A tryptophan on a loop of DNA topoisomerase 2-binding protein 1 was the landmark of this site, ringed by heavy-chain residues of the starting antibody Fv. All structures and effects on binding described here were computed, not measured.

Target: GPLGSEAQSEKEEAPKPLHKVVVCVSKKLSKKQSELNGIAASLGADYRWSFDETVTHFIYQGRPNDTNREYKSVKERGVHIVSEHWLLDCAQECKHLPESLYPHTYNPK

Starting binder: VH: QVQLQESGPGLVKPSETLSLTCSISGVSSNIQMMSWIRQSPGKGLEWIGYILYSGDTNYNPSLKSRLTISVDTSKNQFSLKITSVTAADTAVYYCASESYEYPLSLDYWGQGTPVTVSS VL: EIVLTQSPATLSVSPGGRASLSCRASQSIGNQLSWYQQKPGQAPRLVIYGASNRATDISPRFSGSRSGTDFNLTISRMQSGDFAVYFCQQMLNVPFTFGQGTKLEIK

Predicted complex (target, then binder):
């Protein structure tokens, strides 16, 4: 997919859309992890390959009342749990979109 | 400051298993992912695969059927095994990783260890 | 798989001259491209990350740029320590791939 924004010349003056965000991609999305980390980094976020206490946004796709152990463990931590589509749409819009619009059950139609 | 060091036999017979270790010294809490990379005179740099401290791996499809990468977190050691080696596996082998400063790039490299596959 | 094609394979430049090395990606990778310098007998050393950002302690004579899927590394006022092989790399998609390298040699 295209990462068409020209970020390199303006980054010192304005904060990028996801500055201060730290993403971690769920193991369920492991095949997309490097790509999603790259998208996050292009928007000014940091990322972690494995979940830790610095993570602010966990990228996950799942079911209502999901029983997945990773999901349940992260949910107890109180961080944002968002669909990968939050990150994709943030990149498309070049904006920090509201997390509440992209729950872990998000279904893009 | 992080230092990486590869070790293992420099000579391996055809059809046998190449086995290498990467040891980390210094502040290891900043390393979350370790890549193995090899370099041959004719093929340049080839990424072999990576492993996370969790044990999760991603392998280059060209090598996946012969490849095992593992981690021993108690020793801060990563291992590479390639089975059924041929002369095409002759290369200098590196372990390498990110620092937090330079996303999606490899700032930490071991010195490299040459491996020759020969009868 | 993302193929990175470097050109030229070998570039001869006089000391004090200017070198321009090209890396073309087979599909869009945004700014997620790194450049490495490798001298004989040594591991690669990171020079540029994120297409245009110099790693720590890299001389401002090194400059990276991007136009679409075309990336360039420019070295001004070539010094003896700059003659080496240079590789580009992407870590956006598995398998992570390197270009074939450009050997920068003294004319």

Numbering runs sequentially along each chain, and binder residues are marked heavy or light. The tryptophan, target W49, lay against heavy Q32, M33, Y50, L52 and E98. Nearby, target Y47 met heavy E98, P103 and L104, while light L92 and F96 rested on the target helix bearing S34 and E35.

## Candidate 1: light 92

The substitution was L to N at position 92 of the light chain, where leucine lay against target E35 and hydrogen-bonded through its backbone to target S34 and E35. The binder was predicted to hold on far more loosely than the starting design, which remained the template, the best design so far. No reliable pose emerged, but a small polar amide may have replaced leucine's nonpolar surface poorly.

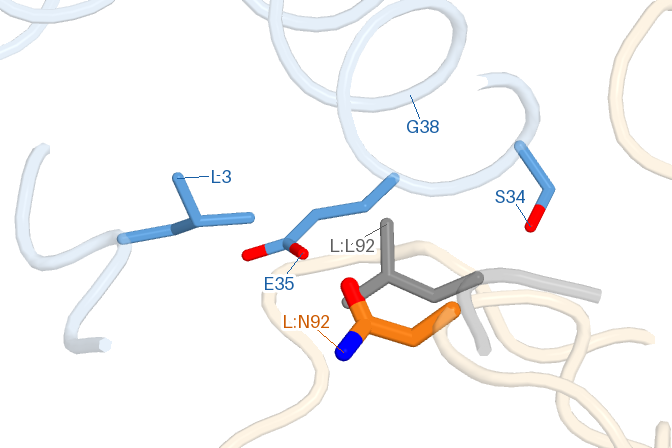
L to N at light position 92, laid onto the template's pose, with the old side chain gray, the new orange, and target S34, E35 and G38 blue. Throughout, dashed lines are the polar contacts of just the one model drawn; a bond that most other predictions lack is treated as absent in the text.

## Candidate 2: light 53

N to K at light position 53 changed a CDR-L2 residue with no lasting target contact. The model expected binding to hold, and the template stayed. Lysine found no steady partner either, which probably explains the indifference.

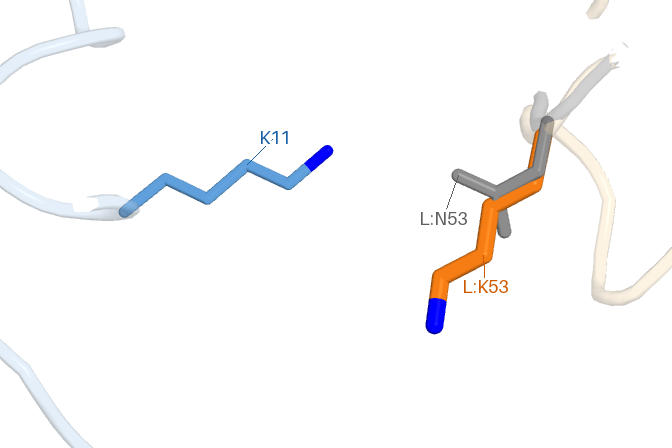
N to K at light position 53, with target K11.

## Candidate 3: heavy 50 and 52, light 53 and 92

The heavy chain took Y to S at position 50 and L to G at 52, both contacts of target W49. The light chain took N to E at 53, off the interface, and L to R at 92, against target E35. Interaction was predicted to be strongly disfavoured, and the set was dropped. The pose was uncertain; stripping side chains from around the tryptophan was one plausible cause.

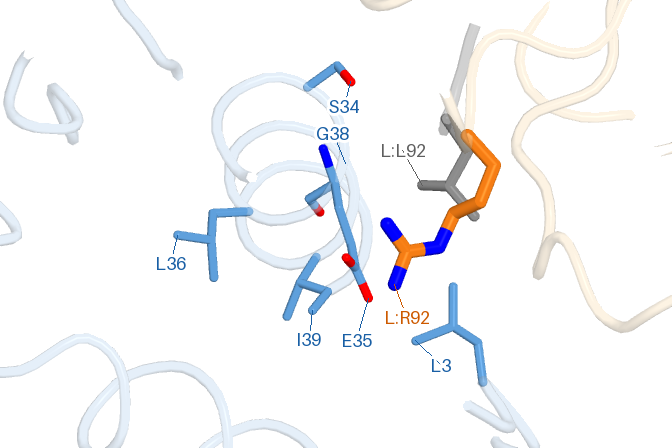
L to R at light position 92, overlaid on the template's pose, with target S34, E35 and I39.

## Candidate 4: heavy 32

Q to F at heavy position 32 replaced a glutamine that touched target R48 and W49 and hydrogen-bonded to the latter's backbone. Modelled binding was severely compromised, so glutamine stayed. The complex could not be placed with confidence, but a phenyl ring cannot make that hydrogen bond and may have crowded the loop.

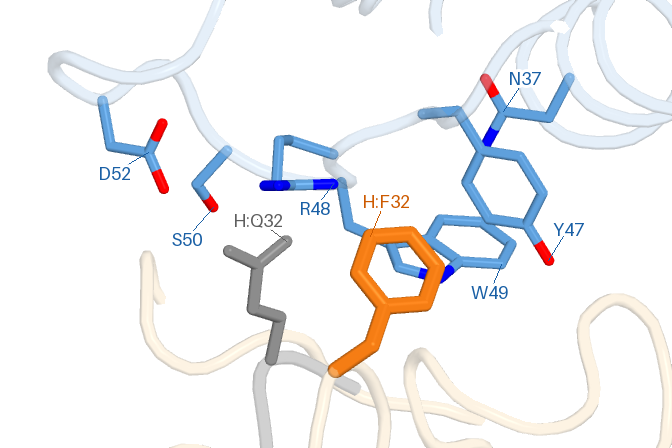
Q to F at heavy position 32, overlaid on the template's pose, with target R48, W49 and S50.

## Candidate 5: heavy 54, light 28, 92 and 96

S to R at heavy position 54, which grazed target K27 and S50, came with three light substitutions: S to R at 28, without steady contact; L to Y at 92, on target E35; and F to G at 96, on target S34. The predicted grip was far looser than the template's, and none was kept. With no dependable pose, losing the ring against target S34 was only one suspect.

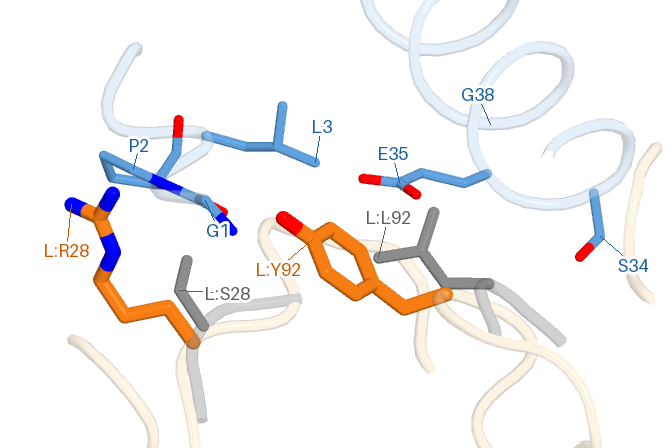
L to Y at light position 92 and S to R at light 28, overlaid on the template's pose, with target L3, S34 and E35.

## Candidate 6: heavy 52, light 52, 53 and 92

L to Y at heavy position 52 altered a contact of target W49. The light chain took S to N at 52 and N to R at 53, both off the interface, and L to F at 92, on target E35. The model expected binding to fall steeply, and the template stood. Tyrosine may have crowded the tryptophan, though no trustworthy pose supported that guess.

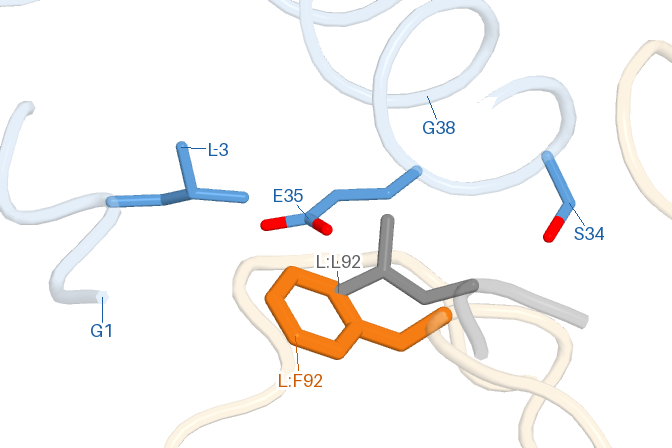
L to F at light position 92, overlaid on the template's pose, with target S34, E35 and G38.

## Candidate 7: light 93

N to R at light position 93 replaced an asparagine that only brushed target S34 and E35. Interaction was predicted to be favoured, and this became the template. Arginine formed a salt bridge with target E35, its length and positive charge apparently suiting a carboxylate that asparagine hardly reached.

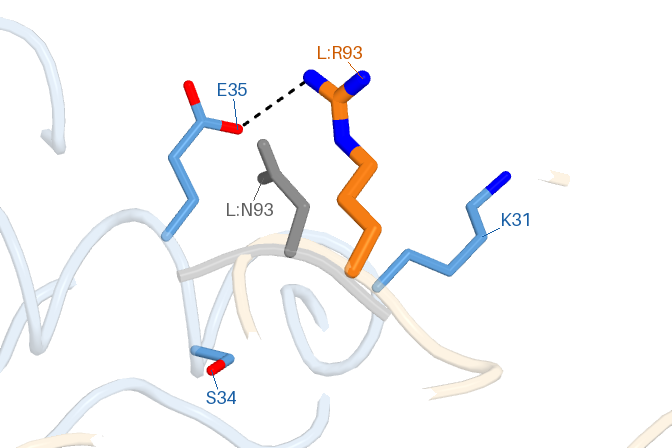
N to R at light position 93, with target K31, S34 and E35.

## Candidate 8: light 92

L to F at light position 92, against target E35, now came alone. Computed binding improved, and phenylalanine joined light R93 in the template. It kept the packing and backbone hydrogen bond with target E35, while light Q32 gained contacts with target S34 and G38, and heavy L104 with target W49. The larger nonpolar side chain may have seated both chains better. Candidate 6 therefore probably suffered from its other substitutions or its different background.

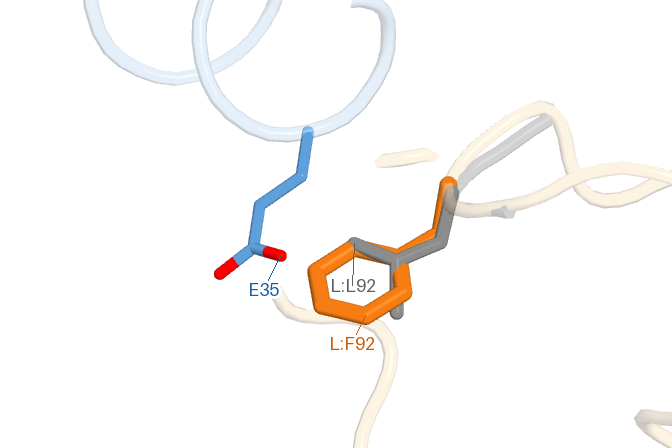
L to F at light position 92, with target E35.

## Candidate 9: heavy 50, 52 and 54, light 93

The heavy chain took Y to D at position 50 and L to I at 52, both on target W49, and S to D at 54, hydrogen-bonded to target S50. R to K at light 93 altered the partner of target E35. The binder was predicted to hold far more loosely, and the set was discarded.

Heavy I52 still touched target W49, but heavy D50 did not. Heavy D54 paired with target K27 as heavy D56 lost that pairing, and light K93 made no steady contact. Losing the aromatic packing and the arginine bridge plausibly outweighed any gain.

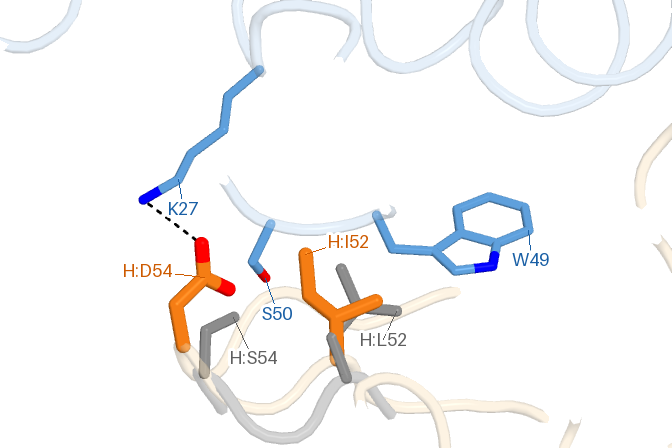
L to I at heavy position 52 and S to D at heavy 54, with target K27, W49 and S50.

## Candidate 10: heavy 104, light 32, 91 and 92

L to A at heavy position 104 shortened a residue touching target S34, N37, G38, Y47 and W49. The light chain took Q to M at 32 and M to F at 91, both hydrogen-bonded to target S34, and F to L at 92, on target E35. Binding was expected to fall sharply, leaving the template unchanged. Heavy A104 kept only its backbone bond to target Y47, and light 32 and 91 lost their hydrogen bonds. A hollow between helix and loop probably contributed.

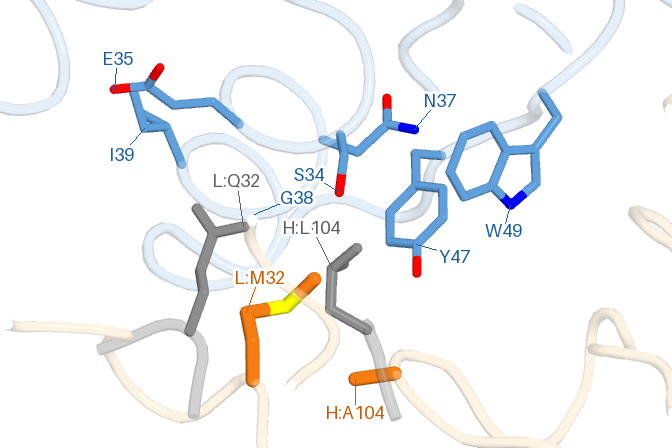
L to A at heavy position 104 and Q to M at light 32, with target S34, G38, Y47 and W49.

## Candidate 11: heavy 50 and 103, light 92 and 93

The heavy substitutions were Y to L at position 50, on target W49, and P to E at 103, on target A41 and Y47. The light ones, F to Y at 92 and R to T at 93, changed two partners of target E35. Modelled interaction was heavily disfavoured, and nothing carried forward. No convincing pose was found, although a charge at a nonpolar contact and the loss of arginine were both plausible costs.

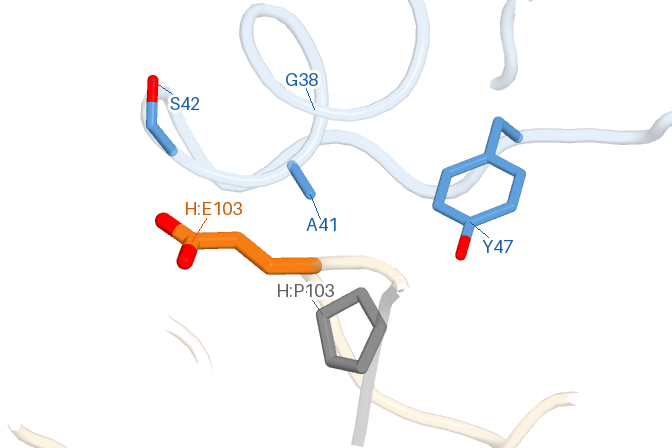
P to E at heavy position 103, overlaid on the template's pose, with target A41 and Y47.

## Candidate 12: heavy 54 and 100, light 30 and 94

S to D at heavy position 54, hydrogen-bonded to target S50, accompanied three substitutions at residues without steady contacts: Y to R at heavy 100, G to Y at light 30 and V to L at light 94. Predicted binding improved, and all four entered the template.

Heavy D54 kept the hydrogen bond and added a salt bridge to target K27. Heavy R100 paired with target D52, despite lying against the like-charged target R48. Light Y30 and L94 met target I39 and K31, respectively. The pose shifted: heavy N58 bonded to target S30 and K31, heavy K64 came near that positive lysine, and light Q32 and M91 lost their bonds to target S34. A broader footprint probably helped, but no single substitution could be credited.

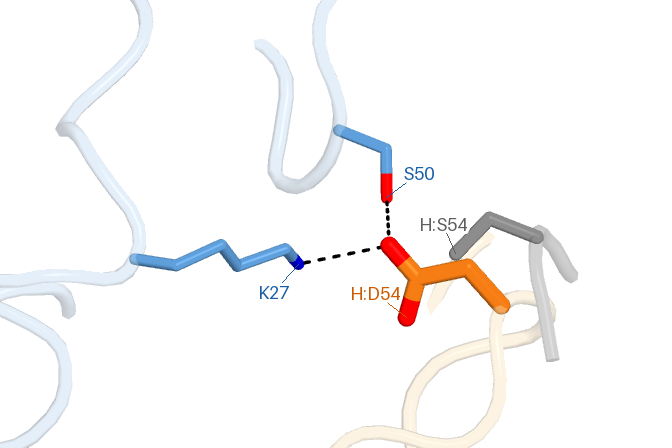
S to D at heavy position 54, with target K27 and S50.

## Candidate 13: heavy 100, light 31, 53 and 94

R to V at heavy position 100 replaced the partner of target R48 and D52. The light chain took N to H at 31, which skimmed target S42; N to S at 53, off the interface; and L to A at 94, on target K31. The binder was predicted to hold about as tightly as the template, which stayed. None of the new residues made steady contact, and the pose shifted, restoring the two bonds to target S34 while losing those of heavy N58. That trade may have offset the losses, or heavy R100 and light L94 contributed little.

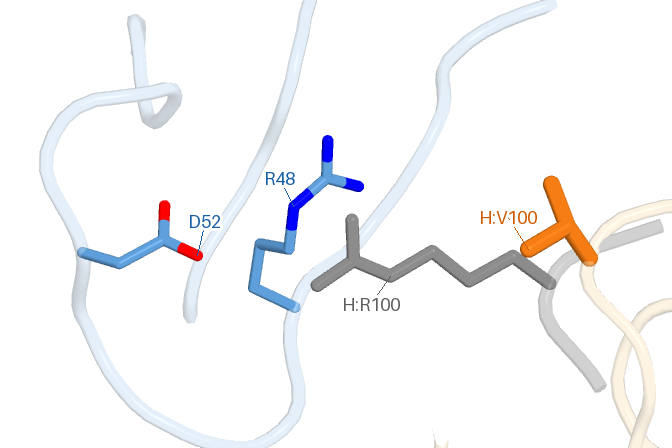
R to V at heavy position 100, with target R48 and D52.

## Candidate 14: heavy 52

L to G at heavy position 52 removed a side chain resting on target W49. The model expected binding to fall, so leucine stayed. Glycine made no lasting contact, presumably leaving part of the indole uncovered.

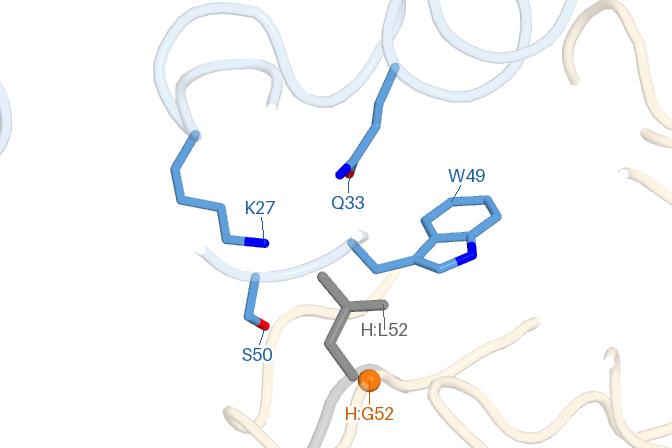
L to G at heavy position 52, with target K27, W49 and S50.

## Candidate 15: heavy 104

L to W at heavy position 104 enlarged the residue nestled among target N37, G38, Y47 and W49. Interaction was computed to be strongly disfavoured, and leucine was retained. Tryptophan held target Y47 and reached A41 but lost the other three, while light F92 left target I39. The space seemed too tight for an indole.

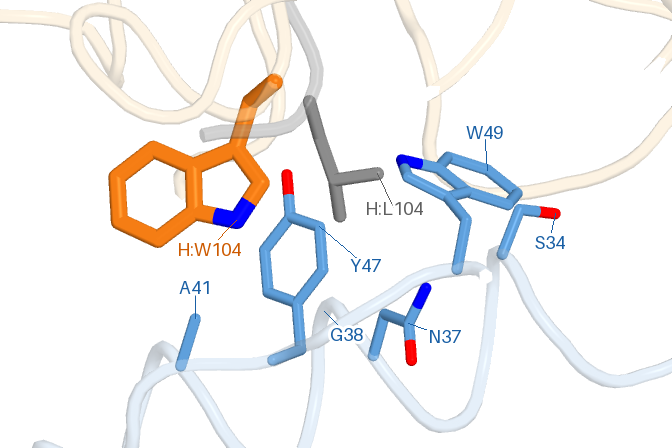
L to W at heavy position 104, with target N37, G38, A41, Y47 and W49.

## Candidate 16: heavy 107

D to A at heavy position 107 removed a CDR-H3 charge with no regular target partner. Predicted binding was essentially untouched, and the template stood. Alanine also stayed clear of the target, suggesting little role for this position in recognition.

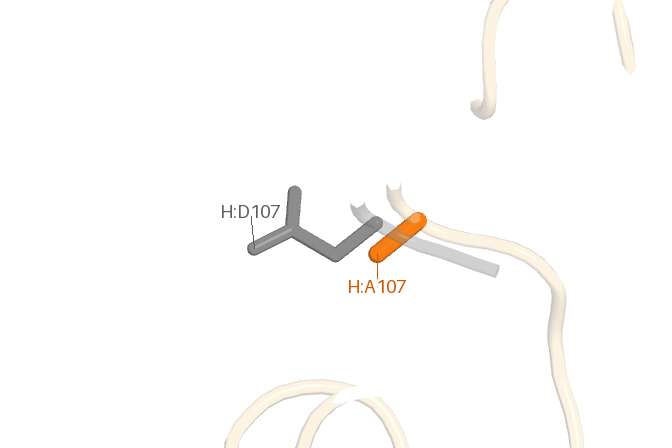
D to A at heavy position 107, with no target residue near enough to draw.

## Candidate 17: heavy 56

D to Q at heavy position 56 replaced a hydrogen-bond partner of target S30. The modelled grip was about as tight as the template's, so aspartate stayed. Glutamine leaned on target K27 instead, and heavy L104 lost touch with target N37, apparently an even exchange.

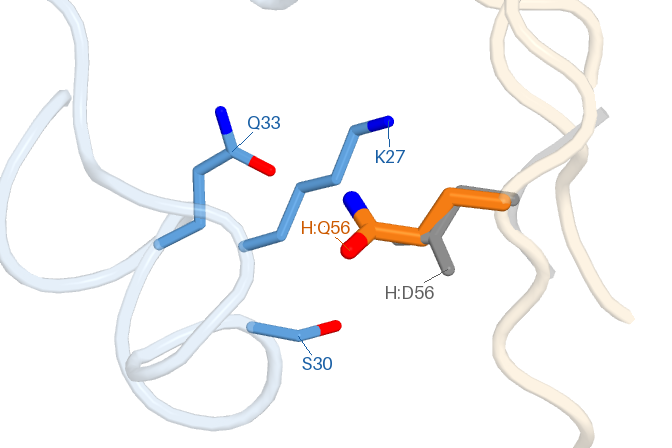
D to Q at heavy position 56, with target K27, S30 and Q33.

## Candidate 18: heavy 58

N to E at heavy position 58 changed a residue hydrogen-bonded to target S30 and K31. Binding was expected to hold, and the template was kept. Glutamate lay along target K31 and formed a salt bridge with it, perhaps just repaying the lost hydrogen bonds and a lost contact between heavy L104 and target N37.

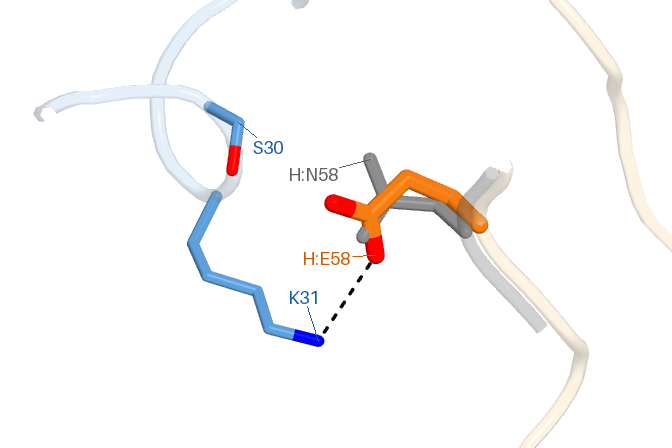
N to E at heavy position 58, with target S30 and K31.

## The design and its target

Candidate 12 was the best overall, predicted to bind far better than the start, with a confidently modelled interface. It carried heavy D54 and R100 and light Y30, F92, R93 and L94.

Final binder: VH: QVQLQESGPGLVKPSETLSLTCSISGVSSNIQMMSWIRQSPGKGLEWIGYILYDGDTNYNPSLKSRLTISVDTSKNQFSLKITSVTAADTAVYYCASESREYPLSLDYWGQGTPVTVSS VL: EIVLTQSPATLSVSPGGRASLSCRASQSIYNQLSWYQQKPGQAPRLVIYGASNRATDISPRFSGSRSGTDFNLTISRMQSGDFAVYFCQQMFRLPFTFGQGTKLEIK

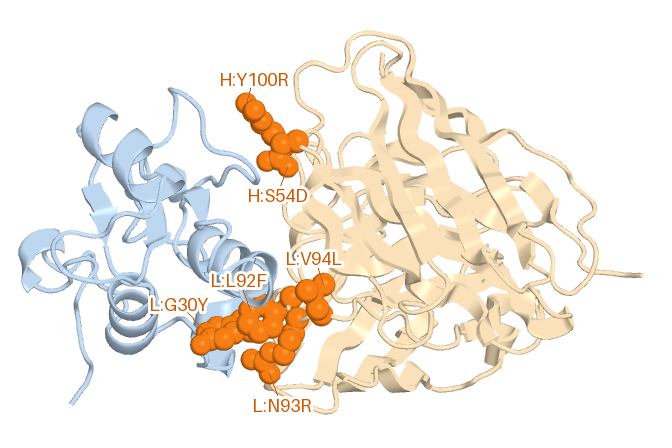
The final complex, with the target pale blue, the binder pale orange and side chains that differ from the start as orange spheres.

The predictions favoured a snug, largely nonpolar collar around target W49 and Y47, built from heavy M33, Y50, L52, P103 and L104, with hydrogen bonds from heavy Q32 and E98. At target E35 they preferred phenylalanine at light 92 and arginine at light 93, with light F96 resting on neighbouring target S34. At the rim, an acid at heavy 54 facing target K27 and an aromatic at light 30 on target I39 belonged to a favourable set, though neither was tested alone. Heavy 56, 58, 100 and 107 and light 31, 53 and 94 tolerated change, and an extra salt bridge did not guarantee a predicted gain.

The clearest things to avoid, by these predictions, were a bulky ring at heavy 32 or 104, loss of the side chain at heavy 52, and a small polar residue at light 92.